Client: My target is an RNA-binding protein from a Planctomycetota bacterium, possibly just one domain of it: MAGSNEISRRDGLTLAQAVKAAGLAETGGQGKFIIREGQIRVNGVPETKPGAQLKVGDRIAMDGEPEWIVTE

My starting design is this antibody Fv: VH: QVQLVESGGGVVQPGRSLRLSCAASGFTFDDYQMHWVRQTPDRGLEWVAIIGVDEIAKFYADSVKGRFTISRDNYKNTLYLQMNSLRAEDTAVYFCARRGYGYLGTGVVGYWGQGTLVTVSS VL: DIQMTQSPSTLSASVGDRVTITCRASQSVSNQLAWYQQKPGKAPKLLIYKASNLDTGVPSRFSGSGSGTEFTLTISGLQPDDFVTYYCLQSRSQRTFGQGTKVEIK

The two are predicted to dock like this:
């Protein structure tokens, strides 16, 4: 695991929850905003739905941030 | 207004443990990704560990993986670094830092504490 | 992991001089390059983010340029407080500092 950038999955992890948990924005509202603006990629593809469900192995990325990987 | 104050540094022998703390004030602590960065005169600045707003998102540098644990207590507005199995190369000034600028498309840190010195020597 | 190499390691200059500091990345970091200033005994201070954007309150004599693998920090008209150490930071893949450039008074 390169750098161990990991987000531990729990009961139903959404993209908004992962972005918030990783602190990829300064507030929770800013987290949803950057998702809706298309600044967050899941497995290399922009995802604009804050409620999108994540699974183990999904890779979450934004410019200026190392990739975060969903783990158990 | 933003303040980060590290504590817990000291002189310890190799193989021993030390726990660093970073007291945060002047901002909503539990909204921010927090960082430990260390510095030596000969190796410069090195990222050590990162924690998201709670306990589920973490990063460790390969050099500390398995030995160091980053954690936080959002009730006490405090960031921690548990350092086990310390080695001479862990000797450094350890800085606590807060991430910012995420919505501008970059994840740099703009607020730093003044650091706490950890010396690992026989 | 992306290695960052700063040059020069040490730079001698006089008040009022224009100086440049270079950072090279072992692979492309796009525009995800920041510059920090550090005074002795103090924490690093952010100067520039995303290669060329000045952080709030940073004097306009500081400027940054570059993209991909090569970046420069330029200080136009060095002031006494500028004779300190400068670091670049890439954040495209992990976070890696350059080794630093000390600017010394001639």
């Amino acid at each position: 695991m390169a750098g161990s950038n990991e987000i531990s999955r729990r009961d139903g992890l959404t993209l908004a929850q992962a972005v918030k948990a990783a602190g990829l924005a300064e507030t929770g509202g800013q987290g949803k905003f950057i998702i809706r603006e298309g600044q967050i990629r899941v497995n290399g593809v922009p995802e604009t739905k804050p409620g999108a469900q994540l699974k183990v192995g999904d890779r979450i990325a934004m410019d200026g941030e190392p990739e975060w990987i969903v783990t158990e | 207004q933003v303040q980060l104050v590290e504590s817990g540094g000291g002189v310890v022998q190799p193989g021993r443990s030390l726990r660093l703390s970073c007291a945060a004030s002047g901002f909503t602590f539990d909204d921010y990704q927090m960082h430990w960065v260390r510095q030596t005169p000969d190796r410069g600045l090195e990222w050590v560990a990162i924690i998201g707003v709670d306990e589920i998102a973490k990063f460790y540098a390969d050099s500390v993986k398995g030995r160091f644990t980053i954690s936080r207590d959002n009730y006490k507005n405090t960031l921690y670094l548990q350092m086990n199995s310390l080695r001479a190369e862990d000797t450094a000034v350890y800085f606590c830092a807060r991430r910012g600028y995420g919505y501008l498309g970059t994840g740099v840190v703009g607020y730093w504490g003044q650091g706490t010195l950890v010396t690992v020597s026989s | 992991d992306i290695q960052m190499t700063q040059s020069p390691s040490t730079l001698s200059a006089s008040v009022g001089d224009r100086v440049t500091i270079t950072c090279r990345a072992s692979q492309s970091v796009s525009n995800q390059l920041a510059w920090y200033q550090q005074k002795p005994g103090k924490a690093p201070k952010l100067l520039i983010y995303k290669a060329s954007n000045l952080d709030t309150g940073v004097p306009s004599r500081f400027s940054g340029s570059g993209s991909g693998t090569e970046f420069t920090l330029t200080i136009s008209g060095l002031q006494p407080d500028d004779f300190v150490t400068y670091y670049c930071l890439q954040s495209r893949s992990q976070r890696t500092f350059g080794q630093g450039t000390k600017v010394e008074i001639k």

How does it sit?

Consultant: The structures and binding effects I describe are all predicted, not measured. Numbering is sequential along each chain, with HC for heavy and LC for light.

CDR-H2 runs along the target's N5 to S8 strand, with HC K58 and I56 making backbone hydrogen bonds to E6 and S8. HC V53, I56 and A57 cover a hydrophobic patch of target I7, A21, A22 and W68. HC Q33 and R99 hydrogen-bond to the target backbone from A22 to L24, at the end of a helix. Target E65 forms salt bridges with HC R99 and LC R95.

Client: Does HC Y to V at position 32, together with HC G to A at position 52, make binding tighter or looser?

Consultant: Much looser, by prediction. In the starting design, HC Y32 in CDR-H1 rests against target E26, and HC G52 in CDR-H2 grazes A21, A22 and G23. The variant has no reliable placement on the target. Valine may lack the reach, or alanine may crowd the helix, but this step cannot separate the mutations.

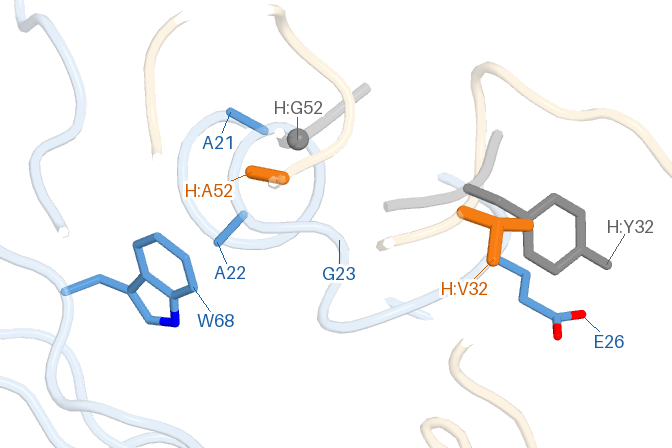
HC Y to V at position 32 and G to A at position 52 near target A21, A22, G23 and E26, with old side chains gray, new ones orange and target residues blue. Here and below, any dashes link polar atoms that lie close in one sampled model; the text goes by what most predictions agree on, which may be fewer bonds.

Client: Is HC T to S at position 106 a poorer binder than the parent sequence?

Consultant: No, it is predicted to be equivalent. This CDR-H3 threonine only brushes target D63 and G64, and serine still brushes G64. The missing methyl group apparently contributes little, so the parent sequence stays.

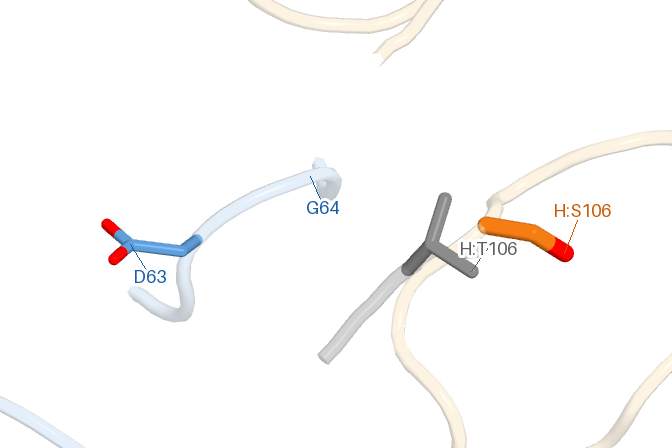
HC T to S at position 106, with target D63 and G64.

Client: With HC G to K at position 107, does it hold on as well as before?

Consultant: No, it is modelled to hold on far less well. The glycine makes a backbone hydrogen bond with target G64, whereas the lysine variant has no dependable binding arrangement. Despite the acidic residues nearby, a long side chain probably cannot fit where the backbones come so close.

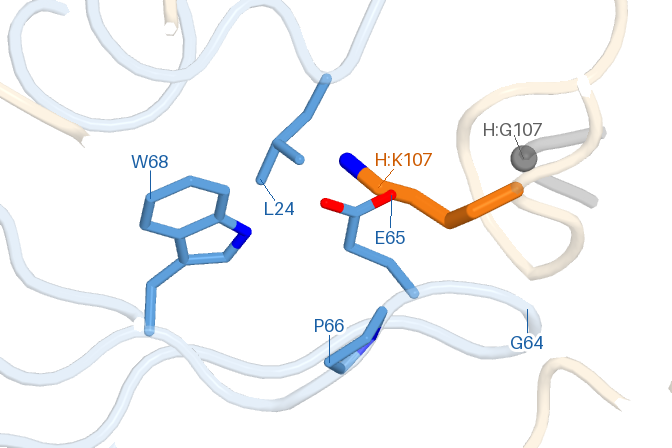
HC G to K at position 107, laid onto the earlier design's pose, with target G64, E65 and P66.

Client: Tell me if HC A to I at position 57 compromises binding.

Consultant: Yes, severely, in the predictions. The alanine nestles against target A22 and W68, and with isoleucine no convincing complex emerges. The patch is hydrophobic, but I infer that it has room for a methyl group and not a bulky branched chain.

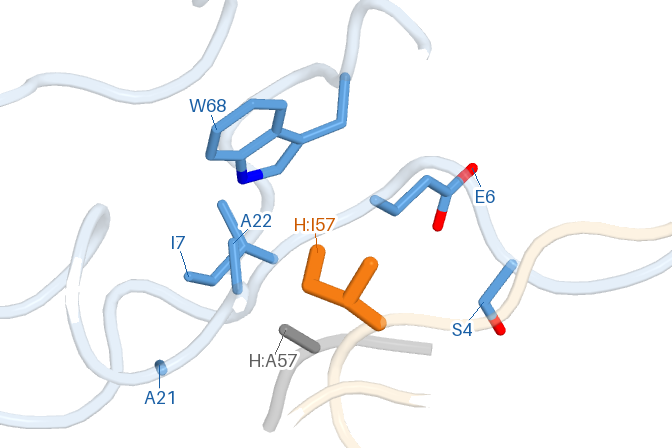
HC A to I at position 57, with target I7, A21, A22 and W68.

Client: If we introduce HC D to N at position 31 and LC Q to N at position 32, should we expect improvement?

Consultant: Yes, improvement is expected, and this becomes the parent sequence. The contacts hardly explain it: HC position 31 skims target A25 and E26 before and after, and LC position 32, in CDR-L1, stays against G64. Removing a negative charge near E26 could help, as could a shorter amide beside G64, but this step credits neither individually.

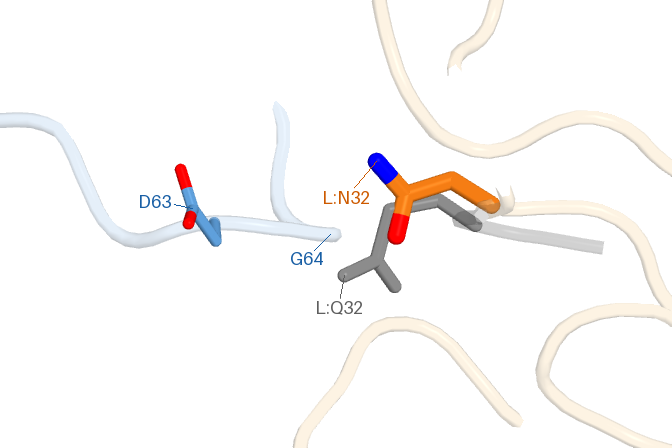
LC Q to N at position 32, with target D63 and G64.

Client: Is binding tighter or looser with HC I to P at position 56 plus HC A to D at position 57?

Consultant: It is computed to be far looser. In the parent sequence, HC I56 covers target I7 and A21 and bonds to the S8 backbone, while HC A57 meets A22 and W68. The variant cannot be placed with confidence. Proline has no backbone NH to donate, and aspartate brings charge to a hydrophobic patch, so either could be responsible.

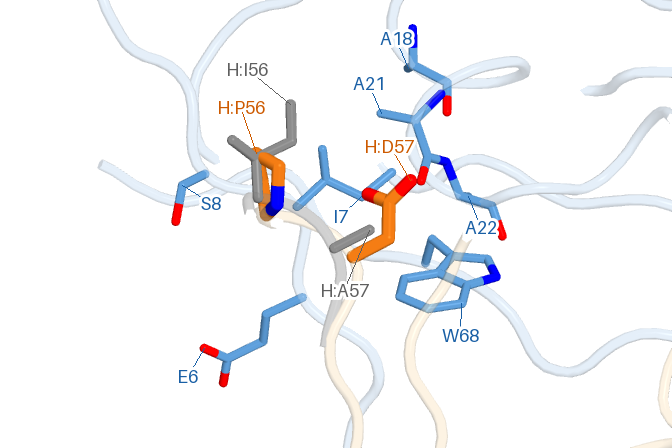
HC I to P at position 56 and A to D at position 57, laid onto the earlier design's pose, with target I7, S8, A21, A22 and W68.

Client: Does HC G to S at position 107 give a poorer binder?

Consultant: No, the prediction is about level, and the parent sequence stays. There the glycine backbone now bonds to target E65. Serine instead bonds to the G64 backbone and lies against E65, while LC R92 comes near the like-charged target R41. Given the lysine result, this position seems to accept only small residues.

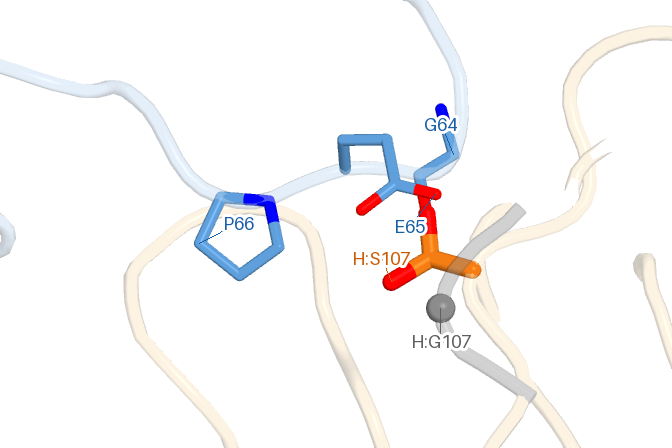
HC G to S at position 107, with target G64, E65 and P66.

Client: Does it hold on as well with HC G to L at position 52?

Consultant: No, its predicted hold is much weaker. Glycine lies in light contact with target A21 and A22, and the leucine variant finds no trustworthy position. Adding a side chain likely pushes CDR-H2 off the helix.

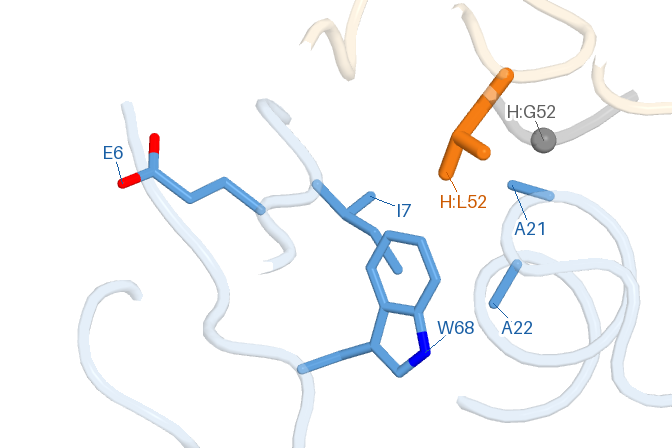
HC G to L at position 52, with target I7, A21, A22 and W68.

Client: Tell me whether HC Q to L at position 33 compromises binding.

Consultant: Yes, predicted binding drops. Glutamine hydrogen-bonds to the backbone of target A22, whereas leucine can only lean on A22 and G23. HC R99 gains a salt bridge to E26 but loses its bond to G23, and HC Y32 leaves E26. Exposed carbonyls at a helix end suit hydrogen-bond donors, which may explain why the new packing does not compensate.

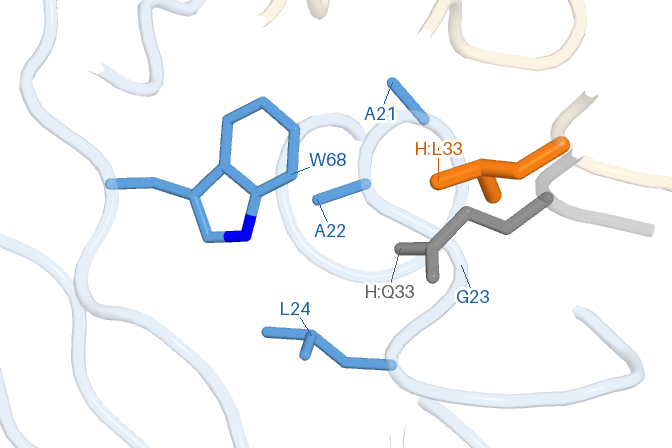
HC Q to L at position 33, with target A21, A22, G23 and L24.

Client: Should we expect improvement from HC Y to F at position 103?

Consultant: Yes, expect stronger binding, so this is the new parent sequence. Neither residue touches the target consistently. However, HC Y101 now bonds to the target's G23 backbone and settles against G23 and L24, while HC R99 gives up its bond to L24. Removing the hydroxyl may act indirectly, by letting CDR-H3 sit differently.

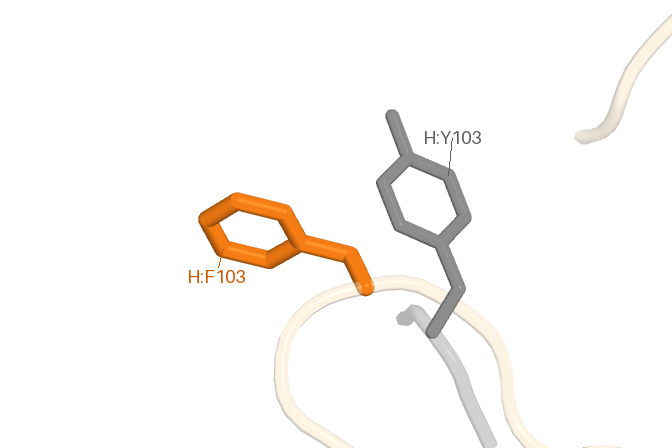
HC Y to F at position 103, with no target residue close enough to draw.

Client: Tighter or looser with HC G to Y at position 52?

Consultant: Far looser, according to the modelling. Glycine's slight contact with target A21 and A22 gives way to a complex with no settled arrangement. As with leucine, there is probably no room, so light contact need not mean spare space.

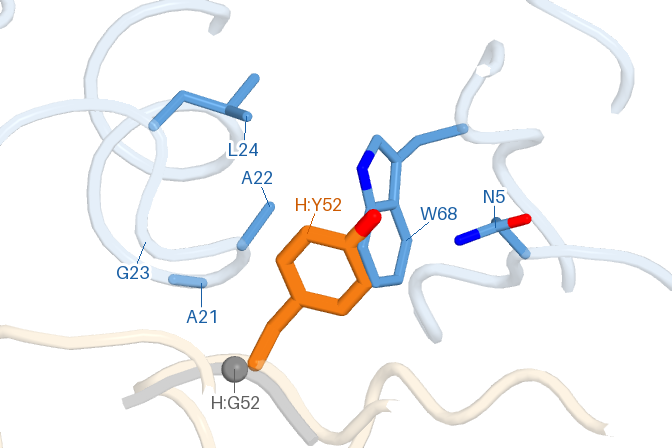
HC G to Y at position 52, laid onto the earlier design's pose, with target A21, A22, G23 and L24.

Client: Is HC N to D at position 31 a poorer binder?

Consultant: Yes, it is predicted to be poorer. Asparagine now rests on target E26, and aspartate trades that for a salt bridge with K20. Repulsion from E26 may outweigh the new pairing. This reversal on its own supports keeping the neutral amide.

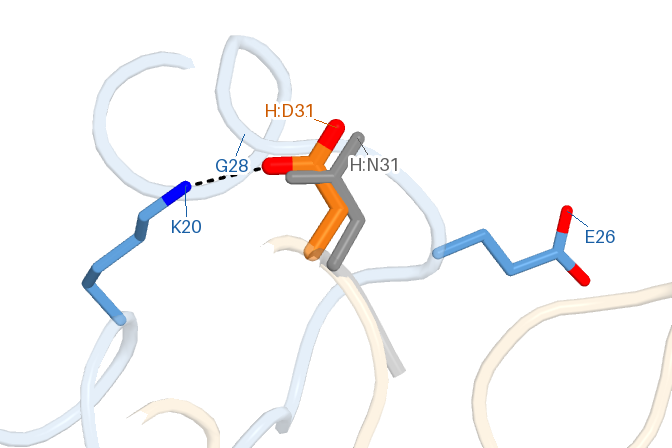
HC N to D at position 31, with target K20 and E26.

Client: With LC R to S at position 92, does it still hold on as well?

Consultant: Yes, and it is predicted to hold even better, so the mutation joins the parent sequence. This CDR-L3 arginine only skims target E65 and P66, and serine skims E65. Elsewhere, LC D1 gains a hydrogen bond to the target's M1 backbone. Shedding a bulky charge with no steady partner may help, particularly given its approach to target R41 in an earlier variant, but that is tentative.

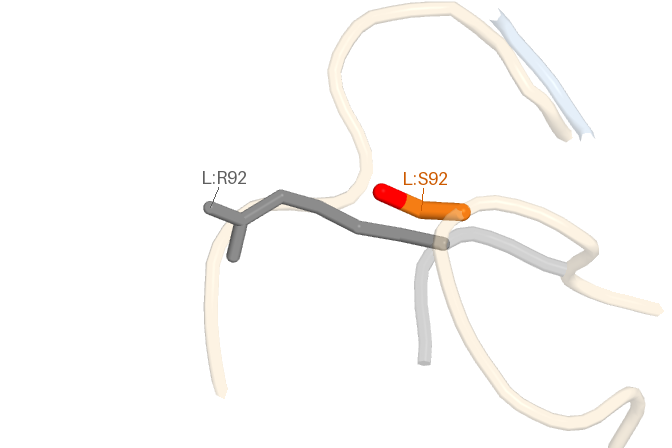
LC R to S at position 92, with no target residue near enough to draw.

Client: Tell me if HC K to Q at position 58 compromises binding.

Consultant: Yes, the computed loss is large. Both residues keep the backbone bond with target E6, but the surroundings shift. HC D54 gains contact with A21, while HC V53 leaves A21, HC N31 leaves E26 and LC Q94 loses its bond to G3. Lysine's charge may suit the acidic E6, though the contacts do not establish that.

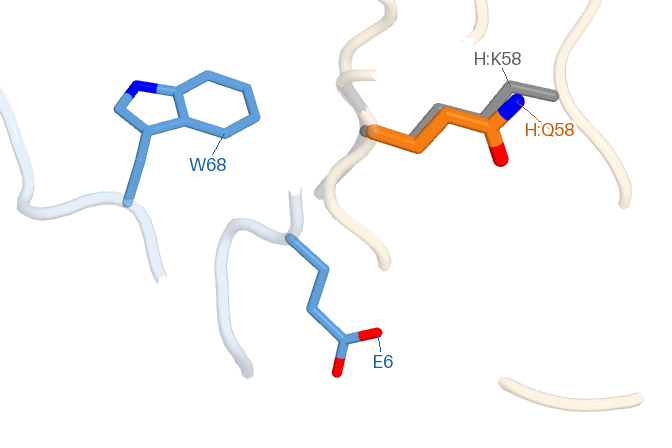
HC K to Q at position 58, with target E6 and W68.

Client: If we introduce LC N to Q at position 32, should the binder improve?

Consultant: No, expect a decline. Either amide lies against target G64, but with glutamine the salt bridge between LC K50 and target D63 disappears. The longer side chain may disturb that pairing, so asparagine stays.

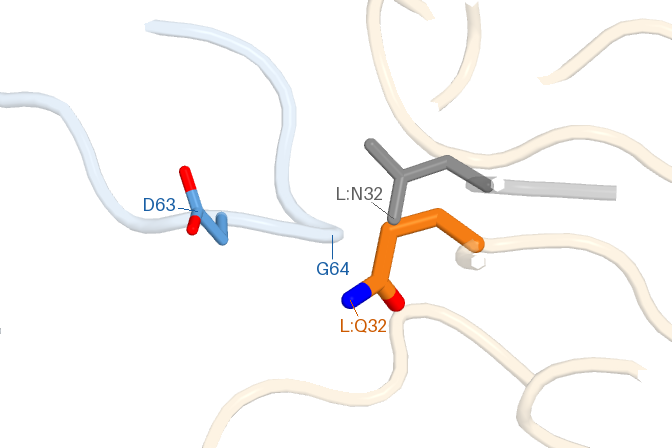
LC N to Q at position 32, with target D63 and G64.

Client: Does HC Y to H at position 32 bind more tightly or more loosely?

Consultant: Neither; predicted binding is about the same, and the parent sequence stays. Tyrosine both hydrogen-bonds to target E26 and rests against it, while histidine keeps only the packing. That suggests the ring contact matters more than the bond.

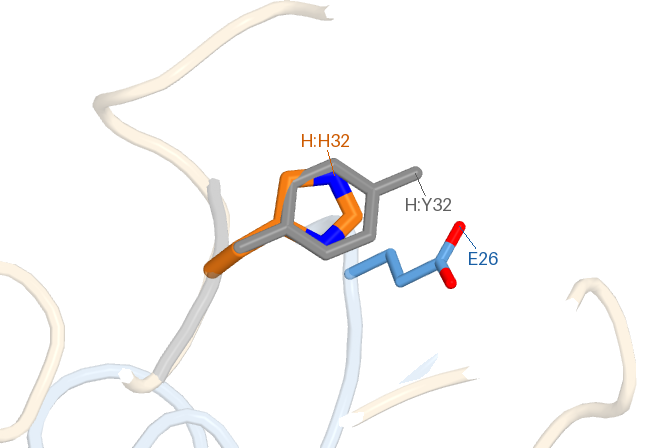
HC Y to H at position 32, with target E26.

Client: Which design is best overall?

Consultant: The one carrying HC N31, HC F103, LC N32 and LC S92. It is predicted to bind far better than the start, with a confidently modelled interface: VH: QVQLVESGGGVVQPGRSLRLSCAASGFTFDNYQMHWVRQTPDRGLEWVAIIGVDEIAKFYADSVKGRFTISRDNYKNTLYLQMNSLRAEDTAVYFCARRGYGFLGTGVVGYWGQGTLVTVSS VL: DIQMTQSPSTLSASVGDRVTITCRASQSVSNNLAWYQQKPGKAPKLLIYKASNLDTGVPSRFSGSGSGTEFTLTISGLQPDDFVTYYCLQSSSQRTFGQGTKVEIK

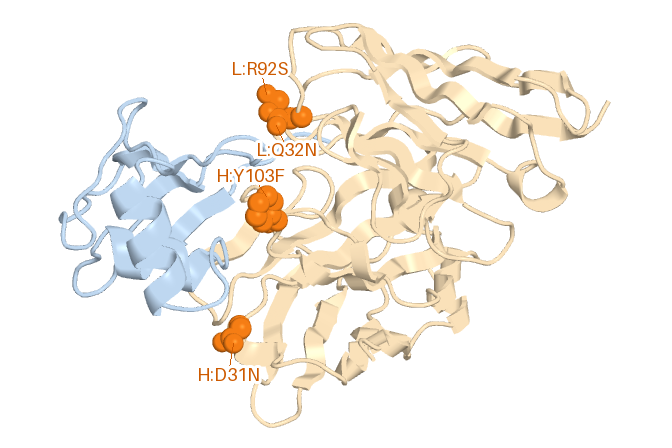
The whole final complex, with the target pale blue, the binder pale orange and side chains that differ from the start as orange spheres.

Client: What does this target want from a binder?

Consultant: The predictions favor a close-fitting CDR-H2, with backbone bonds to target E6, S8 and A21 and hydrophobic cover from HC V53, I56 and A57. They favor glycine at HC position 52, alanine at 57 and lysine at 58.

Around target A22 to A25, they favor hydrogen-bond donors such as HC Q33, R99 and Y101. Beside E26, they prefer neutral asparagine at HC position 31, with tyrosine or histidine at 32. The target's acidic D63 to E65 loop pairs with LC K50, LC R95 and HC R99, and suits asparagine at LC position 32 and glycine or serine at HC position 107. At the margins, phenylalanine at HC position 103 and serine at LC position 92 are preferred.

The changes they disfavor are bulk at HC positions 52, 57 and 107, negative charge at HC position 31, leucine for the donor at HC position 33, and glutamine at HC position 58 or LC position 32.